# Reshaping a minibinder for pyridoxamine 5'-phosphate oxidase

On this pyridoxamine 5'-phosphate oxidase from Baekduia, our 69-residue minibinder covers a patch of strands, loops and helices where hydrophobic side chains lie beside charged groups and exposed backbone. It meets that surface with two helices and the loop between them.

Target sequence: METATLPNMDSEMTGITWEQVQERLRGARTYWLATTRADGRPHAMPLWGVWLDGGLWFGTGLESVKGRNLLRDPRAVVHTESGDDVVILEGTAVRAEDDAAYTAYAAKYDMEASAAAFAALPQVGALFRFTPEIAHTWLEVSFETSRATFRLA

Starting binder: DDEYRFKYAIYMFFFDDDDPQKFSKETLKVILPILNYMVEVFGESGKEFKDNVLSSLLDANDVDEDALV

Predicted starting complex, target first:
């Protein structure tokens, strides 16, 4: 996934590379997650997460709105915060386990010292991995030359 | 300031943007020790946070705190 070397990497000659997109995703402090409710209405929430190995890892309670939404329908959109330096990911988020993701999450949000207090969270929550299938990226100031679409699956 | 991060993490993990909702007893039993940790570490502001969150949860779920210990 790091190289996203599939033949449909259209932007390499005129725009942002997949590695540069991944640098933006690794560097972002927070993300936005869009999911679908049972009745089809969209739900959007800011998200703490860690970009690792071509996917976004995050944790949530299984009874939270986003947890219930994803357990029913794993399709999601994840995007970074900026409307001027844009990364939009379409894909799916499913439950998964990864010790490295847990460790990276705790380090990213300075939660290592309080880990013991939150040790019981896995009893009622889960780690999810969002896997992108399509990525759109651009800079507002140079849209025509920076715009890229990556088909990752 | 670590306190706001803990409060935020609790809200985003359990509640998102919705009003207090029905949770399983298992989930309520996990939330209570976390709220007690907030009191231990942050004192009066932690107690205020616990009181606000817990009263809303107990009311929404029709239980009392003793049922969760």
């Amino acid at each position: 996934m790091e190289t996203a070397t599939l033949p449909n990497m259209d932007s390499e000659m005129t725009g942002i590379t997949w590695e540069q997109v991944q640098e933006r995703l690794r560097g972002a402090r927070t993300y936005w997650l869009a999911t679908t409710r049972a009745d089809g209405r969209p739900h959007a929430m800011p998200l703490w997460g860690v970009w690792l190995d071509g996917g976004l890892w995050f944790g949530t309670g299984l009874e939270s709105v986003k947890g219930r939404n994803l357990l029913r329908d794993p399709r999601a959109v994840v995007h970074t915060e900026s409307g001027d330096d844009v990364v939009i990911l379409e894909g799916t988020a499913v439950r998964a386990e990864d010790d490295a993701a847990y460790t990276a999450y705790a380090a990213k949000y300075d939660m290592e010292a309080s880990a013991a207090a939150f040790a019981a969270l896995p009893q009622v929550g889960a780690l999810f991995r969002f896997t992108p299938e399509i990525a759109h990226t651009w800079l507002e100031v140079s849209f025509e030359t920076s715009r890229a679409t990556f088909r990752l699956a | 300031d670590d306190e706001y991060r803990f409060k935020y993490a609790i809200y985003m993990f359990f509640f998102d943007d919705d009003d207090p909702q029905k949770f399983s007893k298992e989930t309520l039993k996990v939330i209570l020790p976390i709220l007690n940790y907030m009191v231990e570490v942050f004192g009066e502001s932690g107690k205020e946070f616990k009181d606000n969150v817990l009263s809303s949860l107990l009311d929404a779920n029709d239980v009392d705190e003793d049922a969760l210990v």

All structures and binding effects here are model predictions, and experiments might show otherwise. Each mutant is built on, and compared with, the best design so far, which we call the baseline. Mutations are always in the binder.

## Y8F

Tyr8, in the binder's first helix, rests against the target's Trp48. Without its hydroxyl, is the complex predicted to be more or less stable?

Result: Less stable.

Phe8 still meets Trp48, while binder Gln21 loses a hydrogen bond to the backbone of target Glu63. The local contacts don't explain the decline.

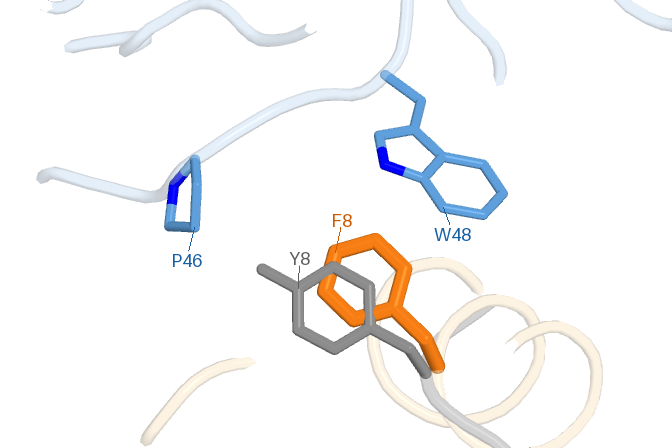
Y8F beside target Pro46 and Trp48, with the old side chain gray, the new one orange and target residues blue. These views use one predicted model apiece and draw its polar contacts as dashes; a bond that most other predictions lack is treated as absent in the text.

## I10A, D17E and F23M

Ile10 grazes the target's Phe118. In the binder's loop, Asp17 hydrogen-bonds to target His43 and touches Met45, while Phe23 lies against target Glu63. Is this mutant predicted to bind more or less avidly?

Result: Less avidly.

Glu17 adds a salt bridge to target Arg37, but Ala10 and Met23 make no lasting contact, and binder Phe13 and Phe14 slip off target Leu121. Lost packing may outweigh the new charge pair.

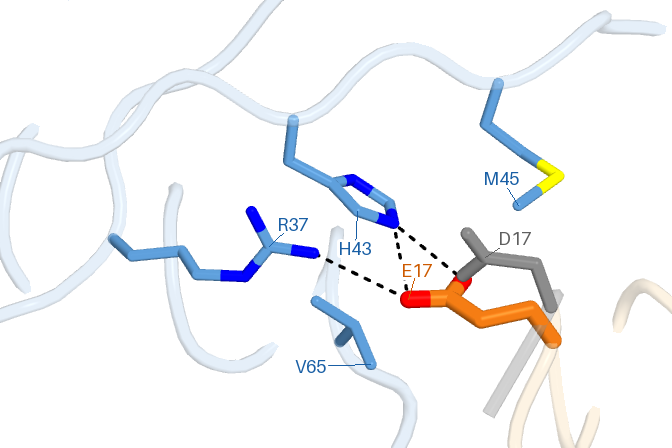
D17E with target Arg37, His43, Met45 and Val65.

## D18Y, Q21L and E26Q

Asp18 touches target Val65, Gln21 hydrogen-bonds to target Arg68 and the Glu63 backbone, and Glu26 skims target Gln123 and Val124. Does predicted binding drop?

Result: Yes, it drops.

Tyr18 reaches target His43, Ala44 and Met45, but binder Asp17 loses its hold on His43 and Met45. Leu21 cannot replace glutamine's hydrogen bonds, so disrupted polar contacts are a plausible cause.

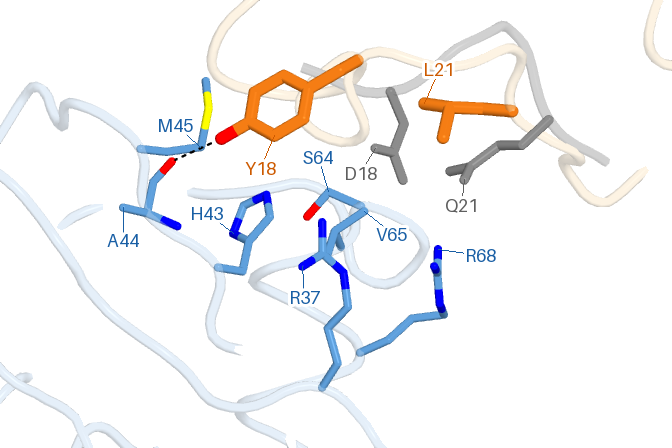
D18Y and Q21L with target Arg37, His43, Met45, Val65 and Arg68.

## R5L, F14V and D16E

Arg5 forms a salt bridge with target Asp110, and Phe14 covers target Leu121 and Val124. Asp16 hydrogen-bonds to the backbone of target Val65 and Lys66 and pairs with Lys66's charge. Is predicted binding stronger or weaker?

Result: Much weaker.

The mutant cannot be placed reliably on the target. Glutamate may be too long for Asp16's niche, but the lost charge at 5 or the smaller side chain at 14 could also be responsible.

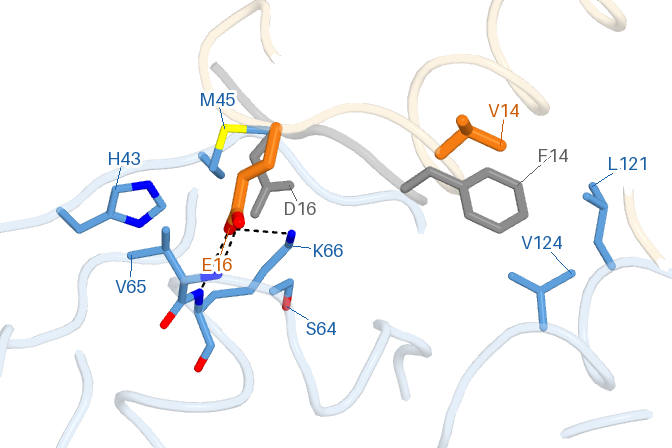
D16E and F14V with target Val65, Lys66, Leu121 and Val124.

## A9F, D17G and T27V

Ala9 touches target Trp48, and Asp17 contacts target His43 and Met45. Thr27, in the second helix, hydrogen-bonds to target Glu63 and touches Val124. What is the predicted consequence for binding?

Result: Improvement.

Phe9 spans target Trp48, Met111, Phe118 and Leu121, apparently filling hydrophobic space that alanine leaves empty. Val27 still touches Glu63 and Val124, while Gly17 gives up the His43 bond. The ring is a tempting explanation, though it is not tested alone. All three mutations enter the baseline.

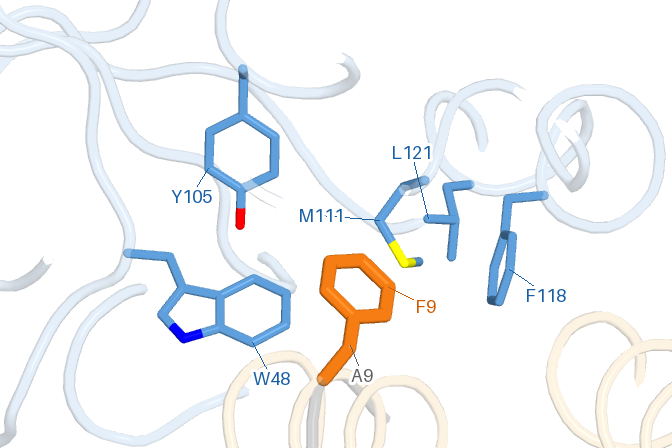
A9F among target Trp48, Tyr105, Met111, Phe118 and Leu121.

## D1H

Asp1, at the binder's N-terminus, makes no persistent contact with the target. Is histidine predicted to improve binding, or to be a liability?

Result: Neither; it's about neutral.

His1 doesn't engage the target either, which probably explains the indifference. Asp1 stays.

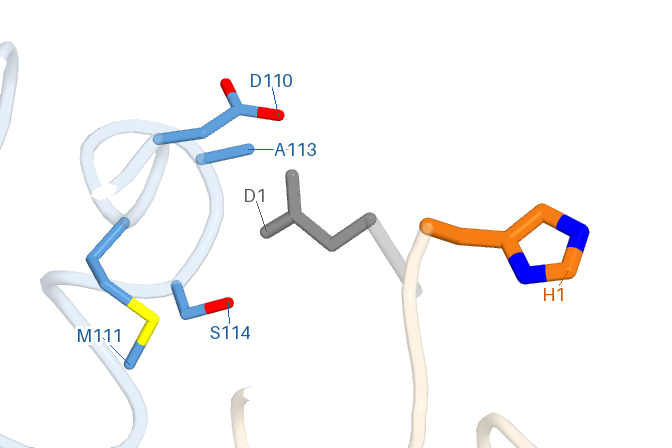
D1H near target Asp110, Met111, Ala113 and Ser114.

## R5F, F6R and D16A

Arg5 now leans on target Trp48, Phe6 contacts target Met111, Ser114 and Phe118, and Asp16 grips target Val65 and Lys66. Would these mutations make the modelled complex more or less stable?

Result: Far less stable.

No dependable binding position emerges. Arg6 brings charge to a largely hydrophobic patch, and Ala16 has no carboxylate to bond with. Either could be costly, and Phe5's share is unknown.

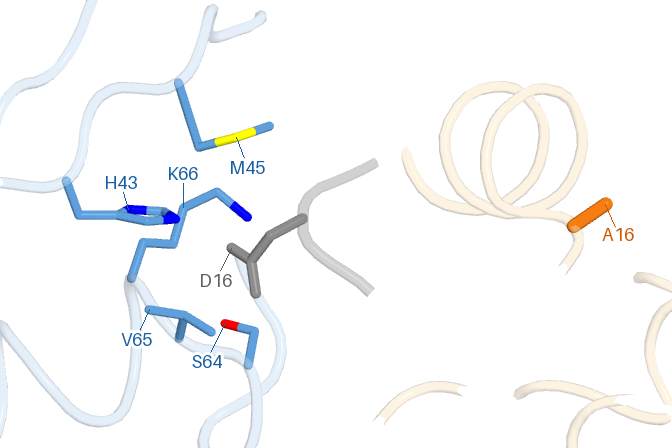
D16A, laid onto the earlier design's pose, with target His43, Met45, Ser64, Val65 and Lys66.

## F23W, E26Q and Y37F

Phe23 lies against target Glu63, Glu26 skims target Gln123 and Val124, and Tyr37 rests on target Ser114 and Ala117. Is the mutant expected to bind more or less avidly?

Result: Much less avidly.

Phe37 keeps tyrosine's partners and Gln26 settles against Val124. Trp23 only brushes Glu63, and binder Val27 loses it. The bulkier ring may unsettle the loop, but these modest changes hardly explain so large a fall.

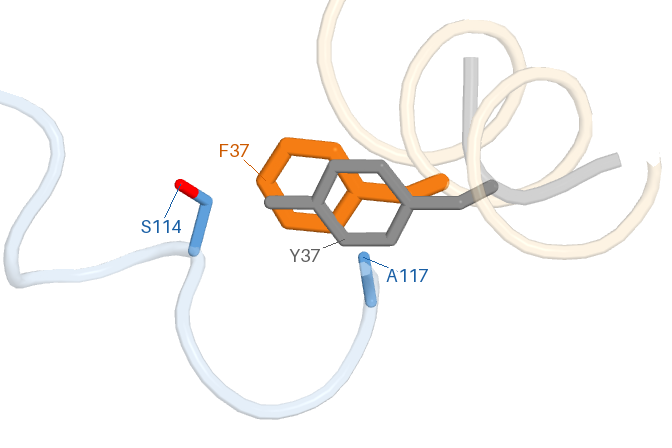
Y37F beside target Ser114 and Ala117.

## D1T, F6M and F13Y

Asp1 is free, while Phe6 touches target Met111, Ser114 and Phe118. Phe13 lies across target Gly59, Thr60, Gly61, Leu121 and Gly125, with its backbone hydrogen-bonded to Thr60 and Gly61. Does computed binding drop?

Result: No, it climbs.

Thr1 hydrogen-bonds to target Ser114 and the Asp110 backbone, and Met6 retains Ser114 and Phe118. Tyr13 preserves phenylalanine's contacts, as a flat ring over small glycines might. The source of the gain is unclear, and all three mutations are carried forward.

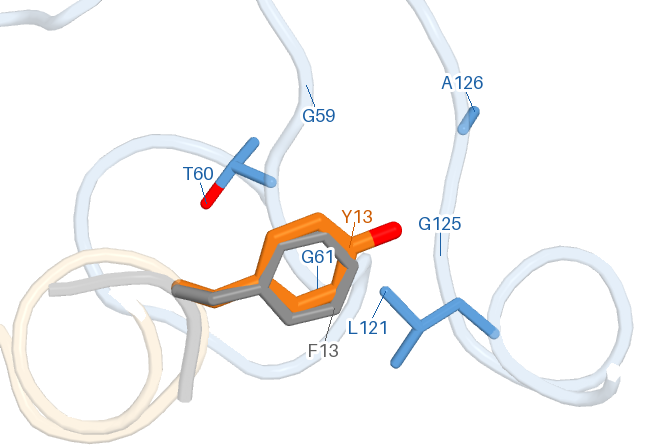
F13Y with target Gly59, Thr60, Gly61, Leu121 and Gly125.

## F9M, Q21T and V27E

Phe9 nestles among target Trp48, Tyr105, Met111, Phe118 and Leu121. Gln21 lightly touches the target around Ser64, and Val27 meets target Glu63 and Val124. Which word fits predicted binding: stronger or weaker?

Result: Weaker, by a wide margin.

Met9 loses Tyr105 and Met111, and Thr21 is out of contact. Glu27 puts an acid near Glu63, and binder Phe23 and Ser24 both let go of that residue. Charge repulsion and thinner packing may both contribute.

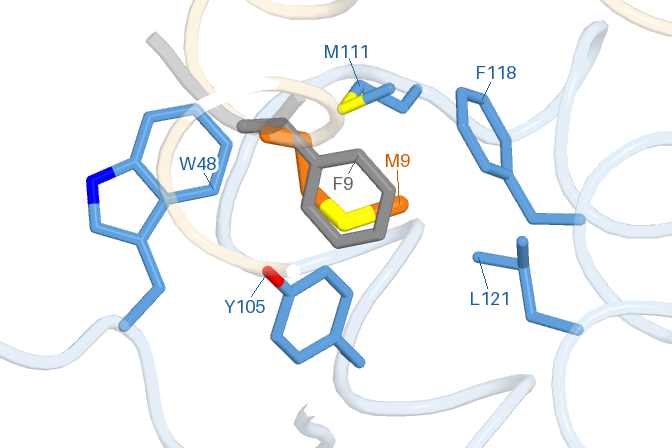
F9M among target Trp48, Tyr105, Met111, Phe118 and Leu121.

## M12L, F14H and K22R

Met12 touches target Met45 and hydrogen-bonds through its backbone to target Lys66. Phe14 covers target Leu121 and Val124, and Lys22 grazes target Glu63. What verdict describes the predicted effect on binding?

Result: Decline, and a steep one.

The binder's placement becomes uncertain. Polar histidine seems a poor partner for leucine and valine, and the earlier mutant lacking Phe14 fares similarly, though neither isolates that position.

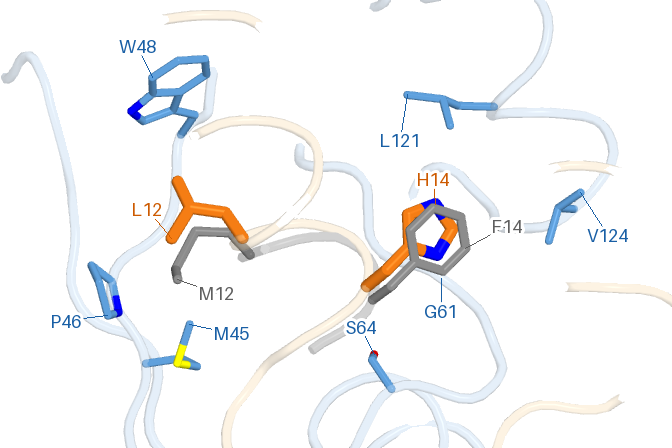
M12L and F14H with target Met45, Trp48, Leu121 and Val124.

## T1S

Thr1 hydrogen-bonds to target Ser114 and the Asp110 backbone. In the prediction, is serine a help or a liability?

Result: Neither; binding is about the same.

Ser1 loses both bonds, while binder Arg5 gains one to the backbone of target Tyr109. Either that compensates or the terminal bonds matter little. Thr1 stays.

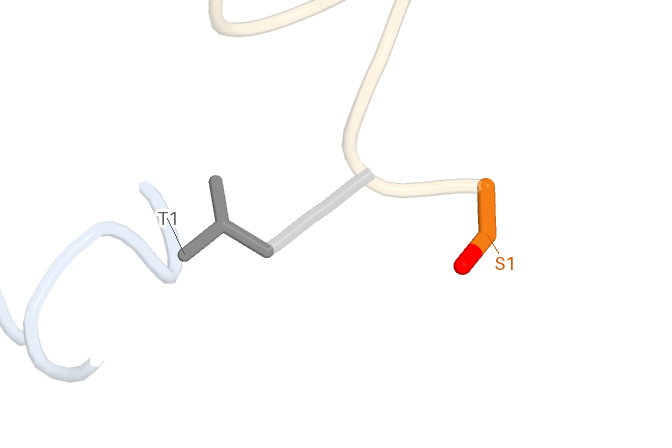
T1S, with the old binder laid onto the new pose and no target residue close enough to draw.

## P33I

Pro33 sits in the second helix without any sustained target contact. With isoleucine there, is the modelled complex more or less stable?

Result: More stable.

Ile33 only brushes target Ala120. Proline lacks the backbone NH that helices use for hydrogen bonding, so the gain may come from a steadier helix. P33I joins the baseline.

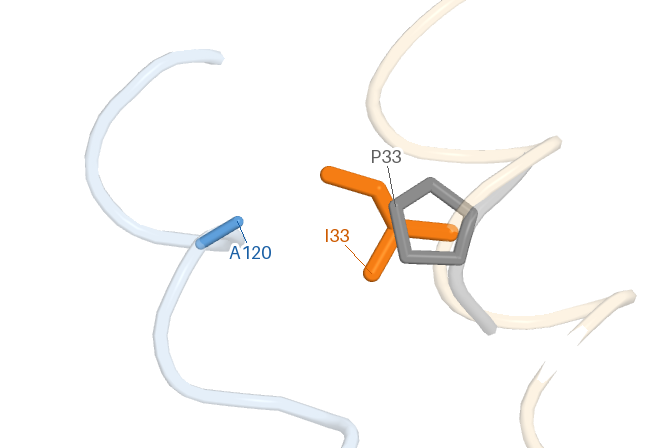
P33I beside target Ala120.

## F9M, M12L and V27P

Phe9 contacts target Trp48, Met111, Phe118 and Leu121. Met12 meets target Met45 and Lys66, and Val27 touches target Glu63 and Val124. Should we expect more or less avid binding?

Result: Far less avid.

Met9 loses Phe118 and Leu121, Leu12 shifts to target Pro46 and Trp48, and Pro27 loses Val124. Binder Thr1 also detaches. Reduced hydrophobic coverage and a proline in the helix are both plausible causes.

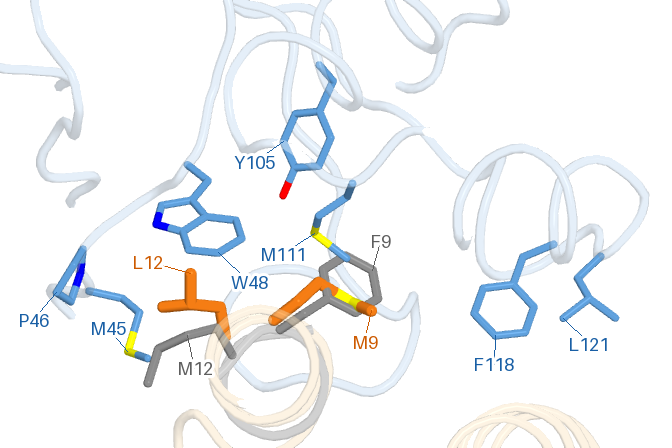
F9M and M12L with target Met45, Pro46, Trp48, Met111, Phe118 and Leu121.

## R5H, F9M and Y13K

Arg5 sits near the like-charged target Arg29. Phe9 fills the hollow beside target Trp48, and Tyr13 covers target Gly59 through Gly61, Leu121 and Gly125. Does predicted binding drop?

Result: Yes, sharply.

His5 gains contacts with target Trp48 and Tyr109 through Met111, but Met9 keeps only Met111. Lys13 retains the backbone hydrogen bonds and adds a bond to target Val124, yet loses most of the ring's packing. The new contacts apparently cannot make up for losing both aromatics.

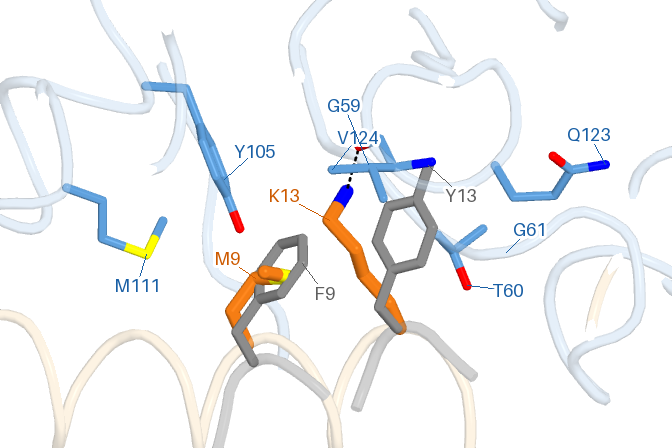
Y13K and F9M with target Gly59, Thr60, Gly61, Met111 and Val124.

## I33F

Ile33 makes glancing contact with target Ala120. Does phenylalanine make predicted binding stronger or weaker?

Result: Neither; about equal.

Phe33 rests on target Ala117, and binder Tyr37 gains a hydrogen bond to the backbone of target Ala113. The tie fits the idea that replacing proline matters more than the replacement's shape. Ile33 stays.

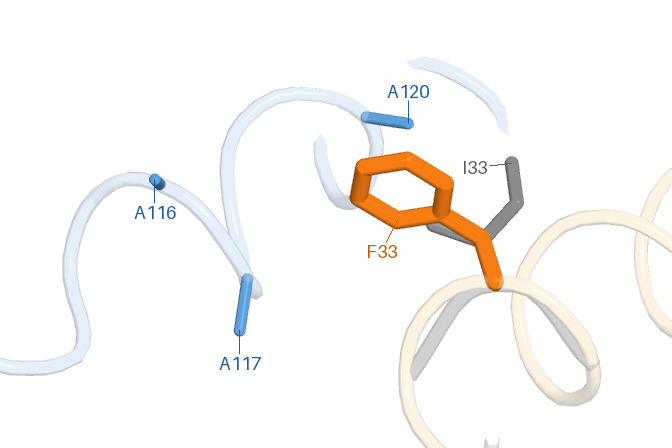
I33F near target Ala116, Ala117 and Ala120.

## M12S

Met12 touches target Met45 with its side chain and Lys66 with its backbone. What is the computed effect on binding?

Result: None, or close to it.

Ser12 loses Met45 but keeps the backbone hydrogen bond, suggesting that the methionine side chain contributes little. The baseline is unchanged.

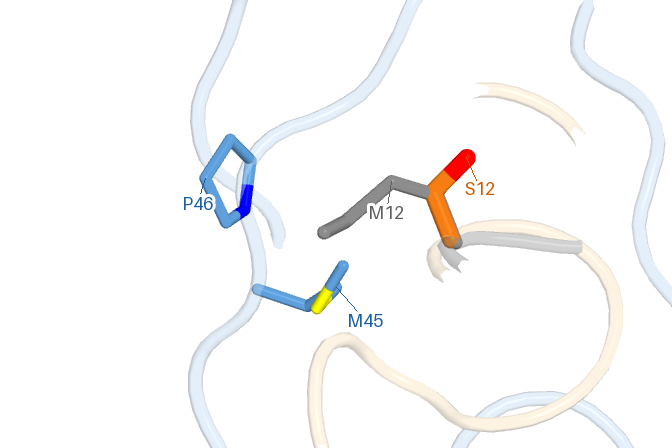
M12S beside target Met45 and Pro46.

## What this target wants from a binder

The best design carries D1T, F6M, A9F, F13Y, D17G, T27V and P33I. It is predicted to bind far better than the starting binder, with a confidently modelled interface.

Final binder: TDEYRMKYFIYMYFFDGDDPQKFSKEVLKVILIILNYMVEVFGESGKEFKDNVLSSLLDANDVDEDALV

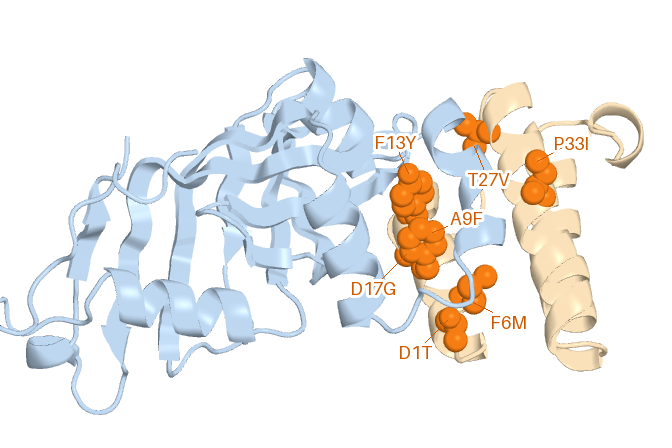
The final complex, with the target pale blue, the binder pale orange and side chains that differ from the start as orange spheres.

The predictions favor aromatic rings along the first helix: Phe9 between target Trp48 and Phe118, Tyr13 over the target's glycines, and Phe14 on target Leu121 and Val124. Much of this evidence comes from grouped mutations, but Tyr8's advantage over phenylalanine is tested alone.

In the loop, they favor keeping Asp16, whose short acidic side chain suits target Lys66 and the adjoining backbone, along with Phe23 and Ser24 at target Glu63. The second helix offers hydrophobic Val27, Val30 and Ile34 to the target's Ala120, Leu121 and Val124, and does better with isoleucine or phenylalanine than proline at 33. Binder positions 1 and 12 tolerate some variation.

The changes to avoid, judging by the mutants that contain them, are methionine at 9, charge at 6, 13 or 27, proline at 27, and replacement of Phe14 or Asp16. Extra polar contacts are not predicted to rescue designs that give up hydrophobic packing.